Side chain swaps in a minibinder against a Methylobacter YqcC family protein

The binder covers a largely helical surface of this YqcC family protein from Methylobacter, where hydrophobic side chains mix with a few charged ones and loops run along the edges. Every structure and every effect on binding here is a computed estimate, and none has been measured.

The target sequence is: MVCDKRQRIAELLFDVEVQLRRLNYWQVTVPSIEALSSGLPFSCDTLTFPQWLQFIFLPKMHNLIECSAPLPTACAITPYAKEYFKRTDAGVQTLLAHLNEIDTLLTDL

The starting binder, 85 residues long, is: MSEKSKERLKELYRKEYEEDKKAFPGSPEQEKRFKKVLKMLDSGELDSKKDVEKAMQSVSGALFIMLMLLGKAMKKLEEEEKKNQ

Backbone model:
């Protein structure tokens, strides 16, 4: 099958979820509709970056893959993630690696 | 909610869906999920933003996104109804 980039991205999305859970960022309660309604990049005014991953990015990517819709061709998640985690030493490198591979694959589509 | 408000909500929900659409118009699978949420709204399952937030806790993927768009439409409906008071 020639379409393994979409499958690889889907696997990386689950790997991101695993890292969010391992790092204790994965929350049970869905943020309010108001918090989810930000018009700013990464919902930077209403959500933390881990919340943006869990409640905006991952659901959107899974939706696009489920619906066989085009994936975004540029996300630039990695620079934002590195800035967010710049003072966090404890175990975020695997998460950052997954996000970087996602960025690379999306740019190469 | 009233029939007038529900009809306006459906208009706003479709507008949110059209704004959120990707480069490819008319995906049948996206439209199927859009219509599923319309059925939930018609059945009375989704009468408030609180109902929508609760429903979002039990779903993922396309249905999560469509419920979020309906929630955004409800927020806009509240703002419109405030202005008319």
């Amino acid at each position: 099958m020639v379409c393994d980039k979409r499958q690889r991205i889907a696997e990386l999305l689950f790997d991101v979820e695993v890292q969010l859970r391992r790092l204790n960022y994965w929350q049970v309660t869905v943020p309010s509709i108001e918090a989810l309604s930000s018009g700013l990049p990464f919902s930077c005014d209403t959500l933390t970056f881990p919340q943006w991953l869990q409640f905006i990015f991952l659901p959107k990517m899974h939706n696009l893959i489920e619906c066989s819709a085009p994936l975004p061709t540029a996300c630039a998640i990695t620079p934002y993630a590195k800035e967010y985690f710049k003072r966090t030493d404890a175990g975020v490198q695997t998460l950052l690696a997954h996000l970087n591979e996602i960025d690379t694959l999306l740019t190469d589509l | 909610m009233s029939e007038k408000s529900k009809e306006r909500l459906k208009e706003l929900y479709r507008k949110e869906y059209e704004e959120d659409k990707k480069a490819f118009p008319g995906s049948p699978e996206q439209e199927k999920r859009f219509k599923k949420v319309l059925k939930m709204l018609d059945s009375g399952e989704l009468d408030s933003k609180k109902d929508v937030e609760k429903a979002m806790q039990s779903v993922s993927g396309a249905l999560f996104i469509m419920l979020m768009l309906l929630g955004k439409a409800m927020k806009k409906l509240e703002e419109e109804e405030k202005k008319n008071q």

At the start, binder helix 3 lies against the target's V30 to E34, helix 4 runs past its L36, S37 and F55 to N63, and D20 in helix 1 pairs with its K60. Swaps are always in the binder, and each round builds on the running best, initially this design.

Round 1 tries D20S/K49E, and the predicted effect is strongly negative. D20 loses its salt bridge to target K60, while position 49 loses both its salt bridge to target E34 and its contact with I33. Serine has no charge to offer, and glutamate presumably repels E34, though the separate costs are unknown.

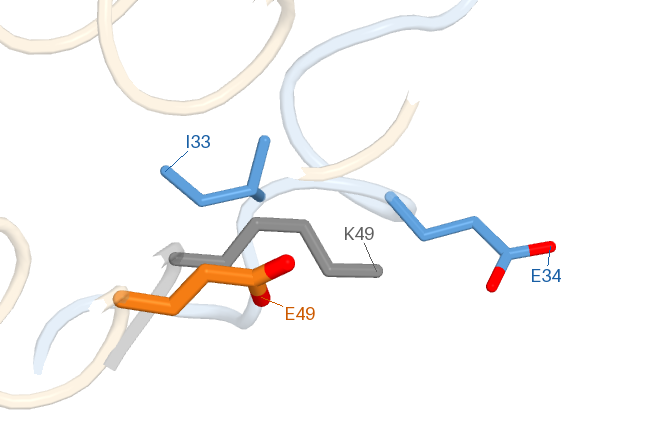
K49E beside target I33 and E34, with the old side chain in gray, the new one in orange and target residues in blue. The close-ups each come from a single predicted structure, whose polar contacts are dashed; only those that persist from model to model count as bonds in the text.

Round 2, M56R/Q57E, scores far below the starting design. Both original helix 3 residues rest against target V30, and the variant cannot be placed reliably on the target. Surrounding a valine with charged groups is a plausible cause.

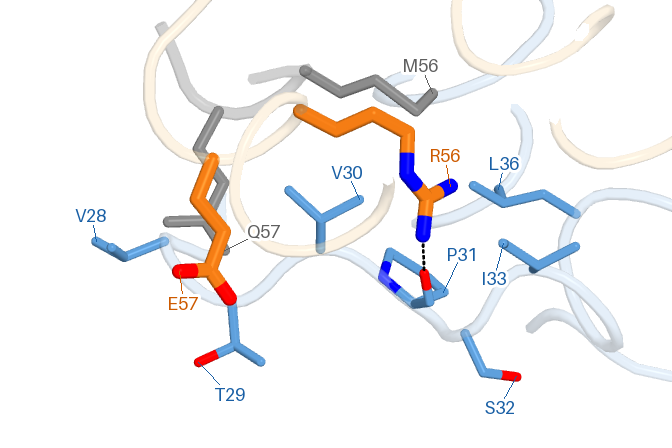
M56R/Q57E with target V28 to I33 and L36.

Round 3 brings F64Y/K83A, which is expected to be a stronger binder and becomes the running best. In helix 4, the tyrosine keeps the phenylalanine's contacts with target F55 and P59 and adds a hydrogen bond to the F55 backbone, presumably through its hydroxyl. Position 83 has no lasting contact before or after, so the tyrosine is the likelier contributor, although it is not tested alone.

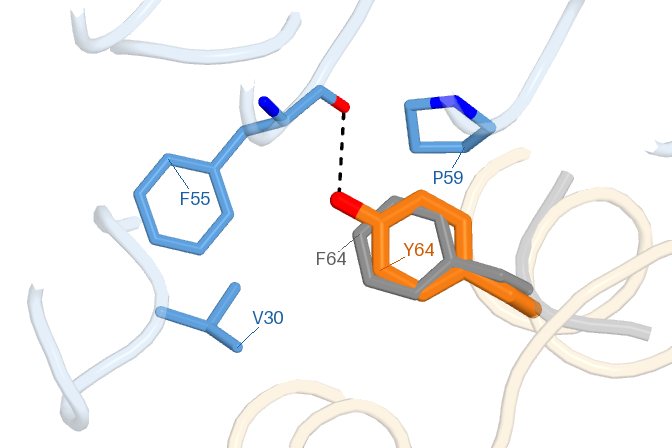
F64Y with target V30, F55 and P59.

In round 4, Q30D/L69N outperforms the running best in silico and is carried forward. The binder's loop residue 30 gives up its contact with target C67, and position 69 in helix 4 stays off the target. Elsewhere, binder M68 gains target I56, while binder A62 and I65 lose some contact. The improvement may be indirect, since neither new side chain accounts for it.

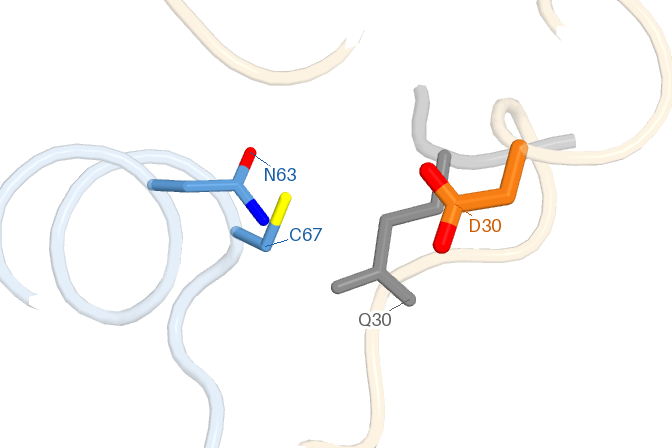
Q30D with target N63 and C67.

Round 5 makes E53K/K72R, with a large negative predicted effect. E53 lies against target S32 and I33 and hydrogen bonds to the I33 backbone. It is also near target E34, so a lysine looks attractive on charge alone, but K53 leaves I33 and bonds to the V30 backbone instead. R72 keeps target S37 and adds a bond to the L36 backbone, yet brings its positive charge near K60. Either change could outweigh the new bonds.

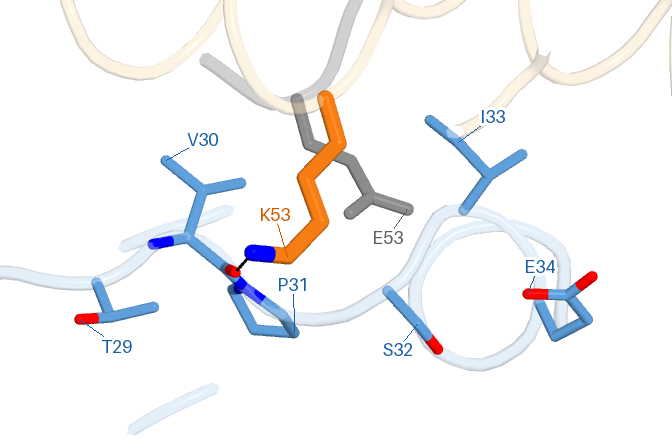
E53K with target T29 to E34.

Round 6, M56L/K75R, scores below the running best. M56 at this stage reaches target V30 and L36, whereas the shorter, branched leucine reaches only V30. In helix 4, R75 keeps target S37 but loses the lysine's contact with E34. Both swaps preserve chemical class, which suggests that shape and reach matter too.

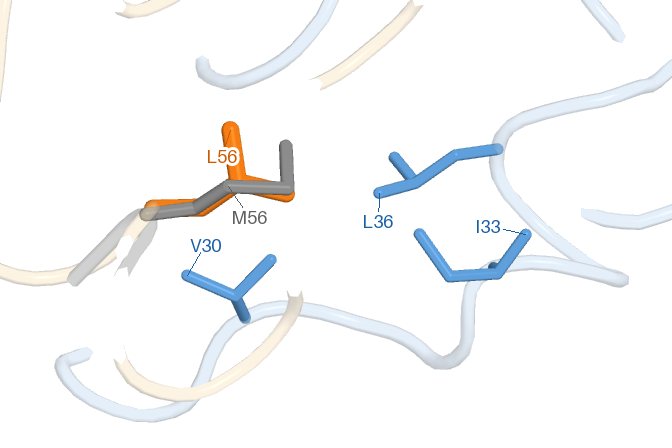
M56L with target V30, I33 and L36.

With K49V/G71A in round 7, the design is expected to be a much weaker binder, and no dependable complex emerges. Valine cannot reproduce the K49 salt bridge to target E34. G71 in helix 4 only grazes target I33, and an added methyl group might crowd that spot.

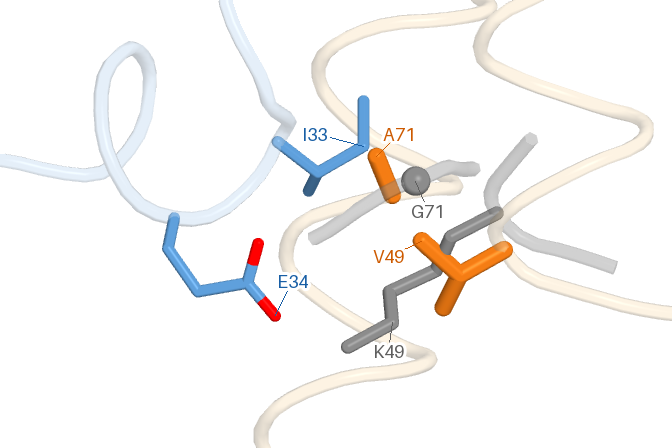
K49V/G71A with target I33 and E34.

Round 8 tests Q57V/Y64W, which underperforms badly in silico. Q57 touches target T29 and V30 and hydrogen bonds to the V30 backbone, while valine has no polar group and merely brushes V28 and V30. W64 still bonds to the target's F55 backbone and contacts V30, F55 and P59. The lost glutamine bond may be responsible, but so may the bulkier ring, as binder M56 also loses target L36.

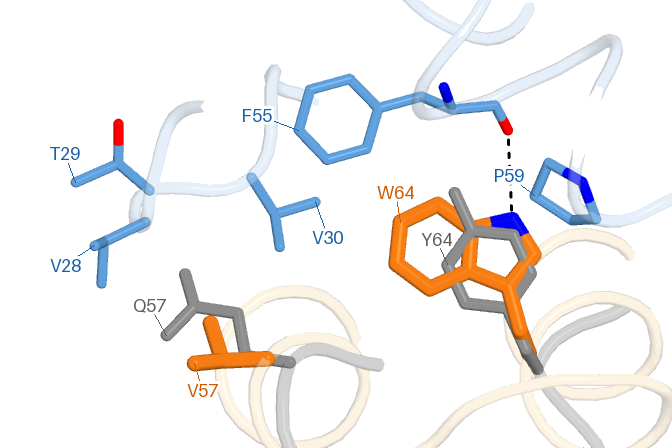
Q57V/Y64W with target V28, T29, V30, F55 and P59.

For round 9, K49P/Y64V, the predicted effect is strongly negative. P49 loses the salt bridge to target E34 and hardly reaches I33. V64 loses the bond to the target's F55 backbone and the contact with P59, and the binder shifts position. Both replacements are probably too short for the jobs they inherit.

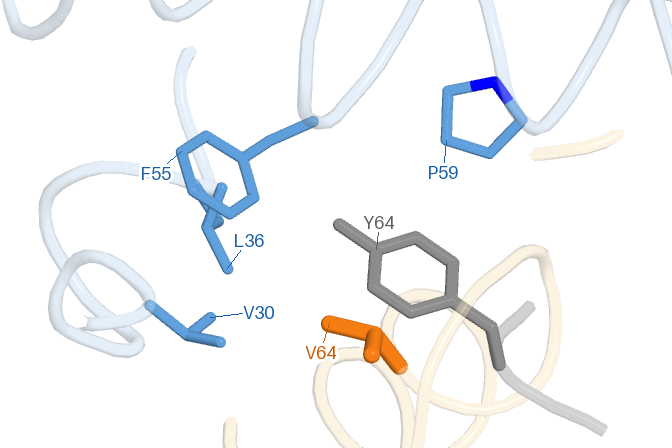
Y64V with target V30, L36, F55 and P59.

Round 10, D20W/E53Q, scores well below the running best. Tryptophan replaces the salt bridge to target K60 with glancing contact at K60 and N63. Q53 removes the like-charge pairing with target E34 but, as lysine did, moves its hydrogen bond from the I33 backbone to V30. That repeat suggests the glutamate helps hold helix 3 in place.

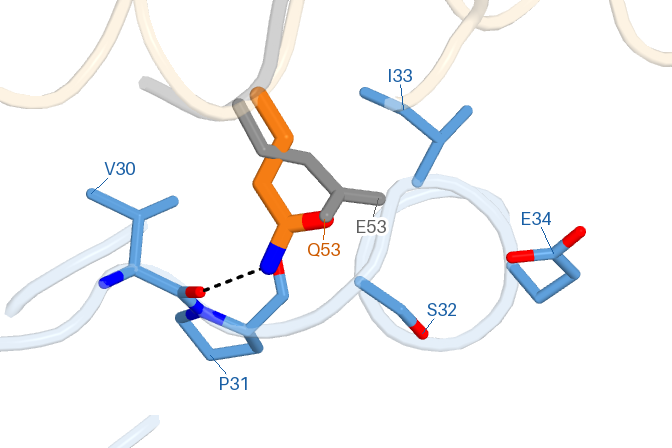
E53Q with target V30 to E34.

Round 11 introduces Y17R/M66Q, which scores above the running best and replaces it. Neither position 17 in helix 1 nor position 66 in helix 4 has persistent target contact, before or after. The change appears in the binder loop after helix 1, where F24 leaves target L64 and gains P72 and C75, and P25 gains K60. The swaps may let that loop settle differently, but the contacts do not show how.

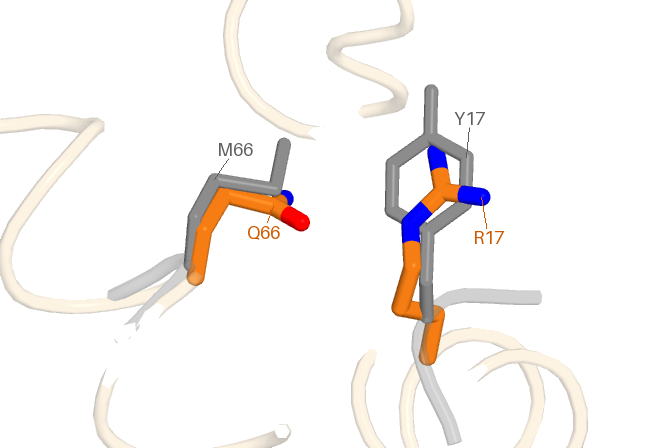
Y17R/M66Q, with no target residue close enough to be drawn.

Round 12 is E53L/M56Y, expected to be a far weaker binder. Its placement on the target is uncertain, so only the old contacts can guide us. A leucine side chain cannot hydrogen bond to the target's I33 backbone, and a rigid tyrosine may fit poorly where flexible methionine meets V30.

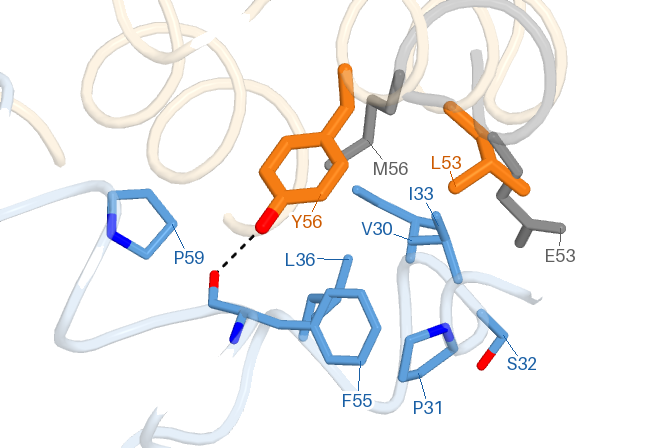
E53L/M56Y with target V30 to I33, L36, F55 and P59.

In round 13, M68G/G71F underperforms by a wide margin in silico and yields no trustworthy arrangement. Glycine removes the side chain that lies against target L36 and I56, and it tends to loosen helices. Phenylalanine adds a large ring near target I33, where there may be little room.

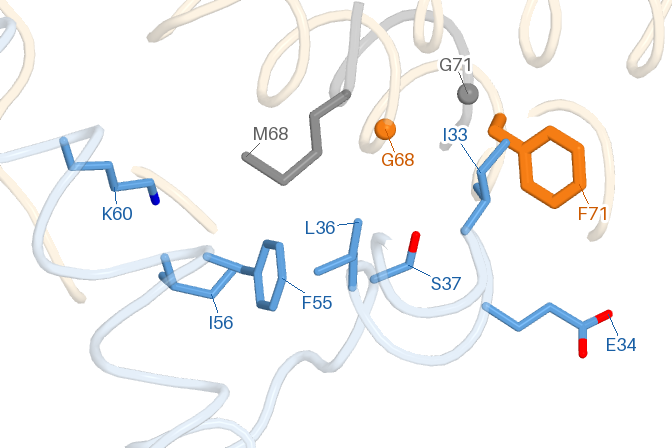
M68G/G71F with target I33, E34, L36, S37, F55, I56 and K60.

Round 14 pairs F24V/M56R, and the predicted effect is sharply negative, with the binding geometry unresolved. The F24 ring spans target P72, A74 and C75, a patch that valine is probably too small to cover. Arginine again puts a charge where methionine meets target V30, so the loss cannot be assigned to the loop alone.

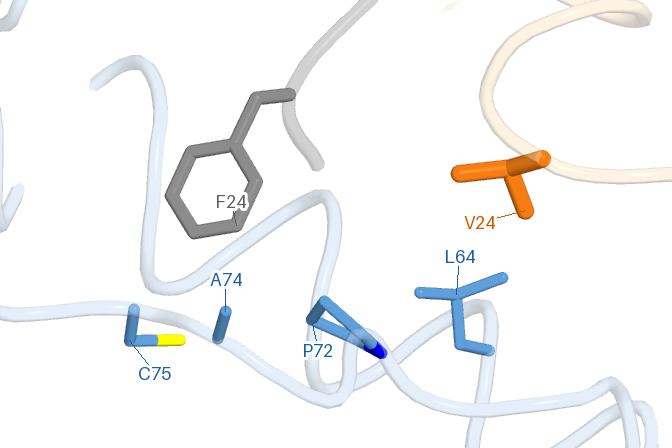
F24V, laid onto the earlier design's pose, with target L64, P72, A74 and C75.

Round 15, D20Q/G26Y, is expected to be a weaker binder. Neutral Q20 loses the salt bridge to target K60, and Y26 finds no stable partner where glycine skimmed target L64. The binder shifts, with F24 trading target P72 and C75 for A69 and P25 losing K60. The loop may need the flexibility of its glycine, the nearby salt bridge, or both.

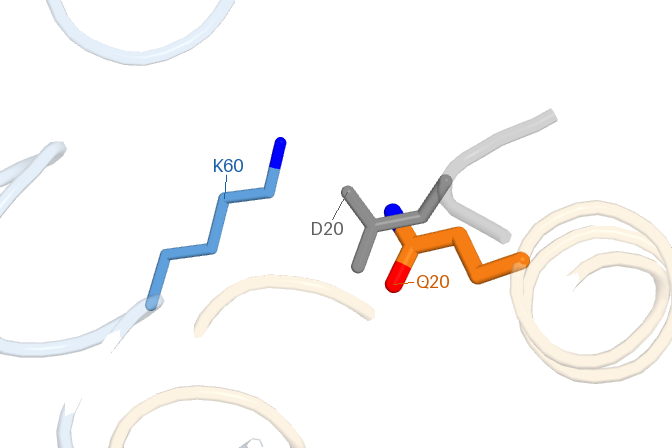
D20Q with target K60.

Round 16 makes F24A/P25A and scores far below the running best. No reliable bound position is found. Besides removing the F24 ring, this replaces a proline that nestles against target F57, K60 and M61 and makes a backbone hydrogen bond to K60. Alanines offer less hydrophobic surface and probably leave the loop floppier.

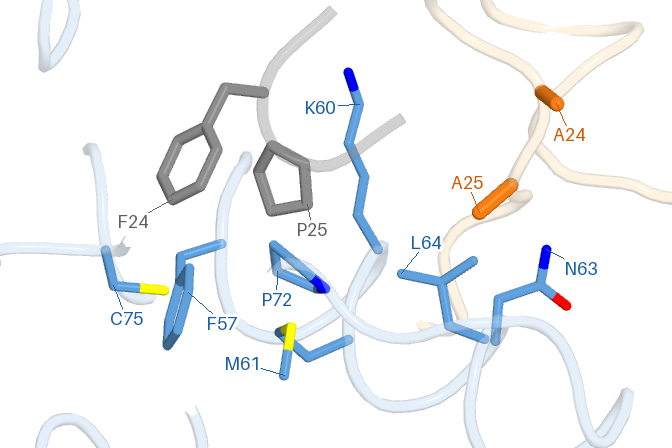
F24A/P25A, laid onto the earlier design's pose, with target F57, K60, M61, N63, L64, P72 and C75.

Round 17, Y64F/K72R, underperforms heavily in silico. F64 touches target V30, F55 and P59 but lacks the hydrogen bond to the F55 backbone. R72 exchanges contact with target S37 for a bond to the L36 backbone. The binder moves, and its F24 and P25 lose part of their hold, so the damage seems to spread beyond the swapped sites.

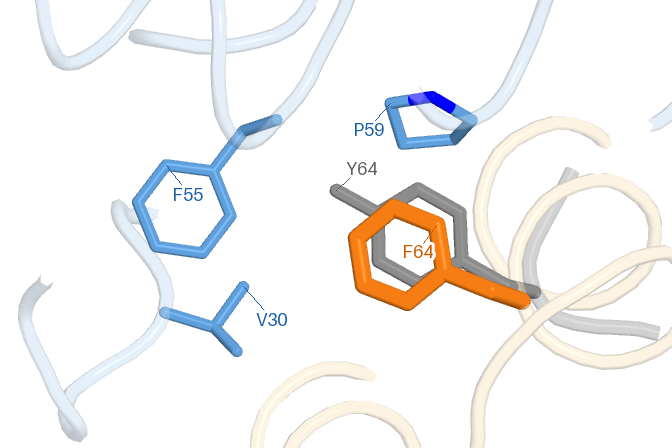
Y64F with target V30, F55 and P59.

In round 18, Y13F/Y64F also has a large negative predicted effect. Position 13 in helix 1 stays clear of the target with either ring, while F64 again lacks the bond to the target's F55 backbone. Binder F24 again loses target C75, and P25 loses K60 and M61. Together with rounds 3 and 17, this points to the Y64 hydroxyl, although a role for Y13 within the binder remains possible.

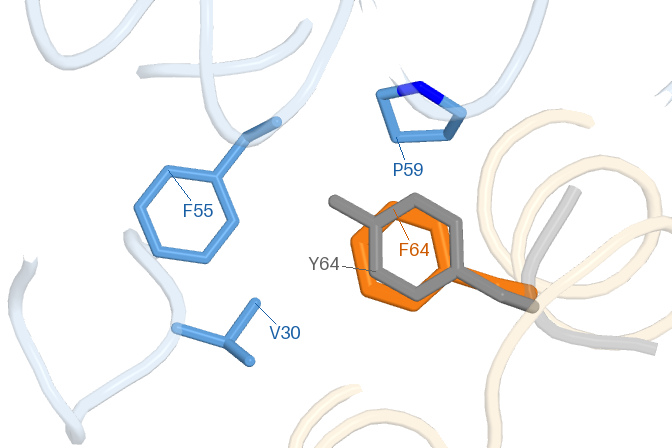
Y64F with target V30, F55 and P59.

Round 19 tries P25Q/Y64W, which is expected to be a much weaker binder. Q25 keeps none of the proline's hold on target F57, K60 and M61. W64 contacts target V30, F55 and P59, this time without the backbone bond. The binder shifts and F24 leaves target P72 and C75, and a new salt bridge from binder R33 to target E66 apparently cannot compensate.

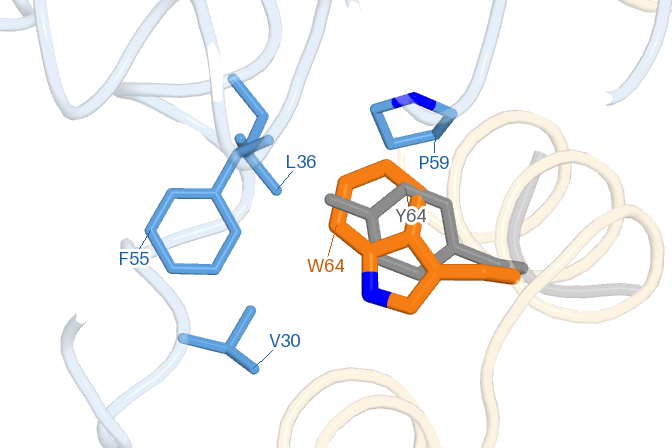
Y64W with target V30, L36, F55 and P59.

The overall best is the round 11 design, carrying Y17R/Q30D/F64Y/M66Q/L69N/K83A. It scores far above the start, and its interface is modelled with confidence.

Its sequence is: MSEKSKERLKELYRKEREEDKKAFPGSPEDEKRFKKVLKMLDSGELDSKKDVEKAMQSVSGALYIQLMNLGKAMKKLEEEEKANQ

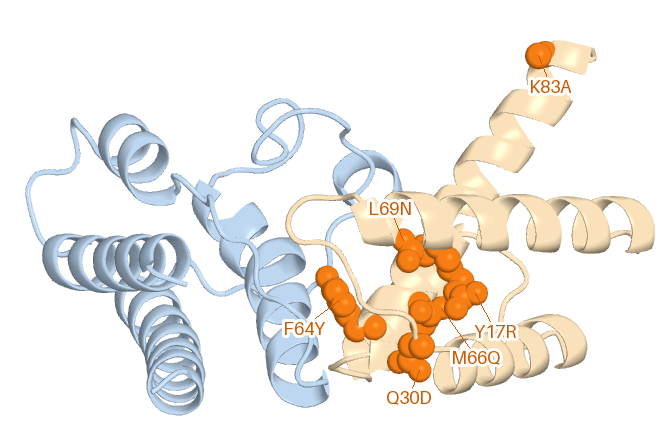
The whole final complex, with the target in pale blue, the binder in pale orange and the side chains that differ from the start as orange spheres.

So what does this target want? Every round changes a pair of residues, so individual preferences are inferences. In helix 4, the predictions favor tyrosine at 64, with its ring against target F55 and P59 and a hydrogen bond to the F55 backbone. Designs that replace it with phenylalanine, tryptophan or valine all score lower. They also favor a long hydrophobic M68 against target L36 and I56, glycine at 71, and lysine over arginine at 72 and 75, near target S37.

In helix 3, the favored set is a positive K49 for target E34, E53 bonding to the I33 backbone despite the nearby like charge, and a flexible M56 and hydrogen-bonding Q57 at V30. At the other side of the interface, it is a negative D20 for target K60, an aromatic F24 over P72, A74 and C75, and P25 against F57, K60 and M61.

The predictions argue against breaking those salt bridges, putting charge beside target V30, shrinking the hydrophobic anchors or adding bulk at the binder's G26 and G71. They leave more room for polar swaps just off the interface, as at binder positions 17, 30, 66 and 69, where the computed gains appear to be indirect.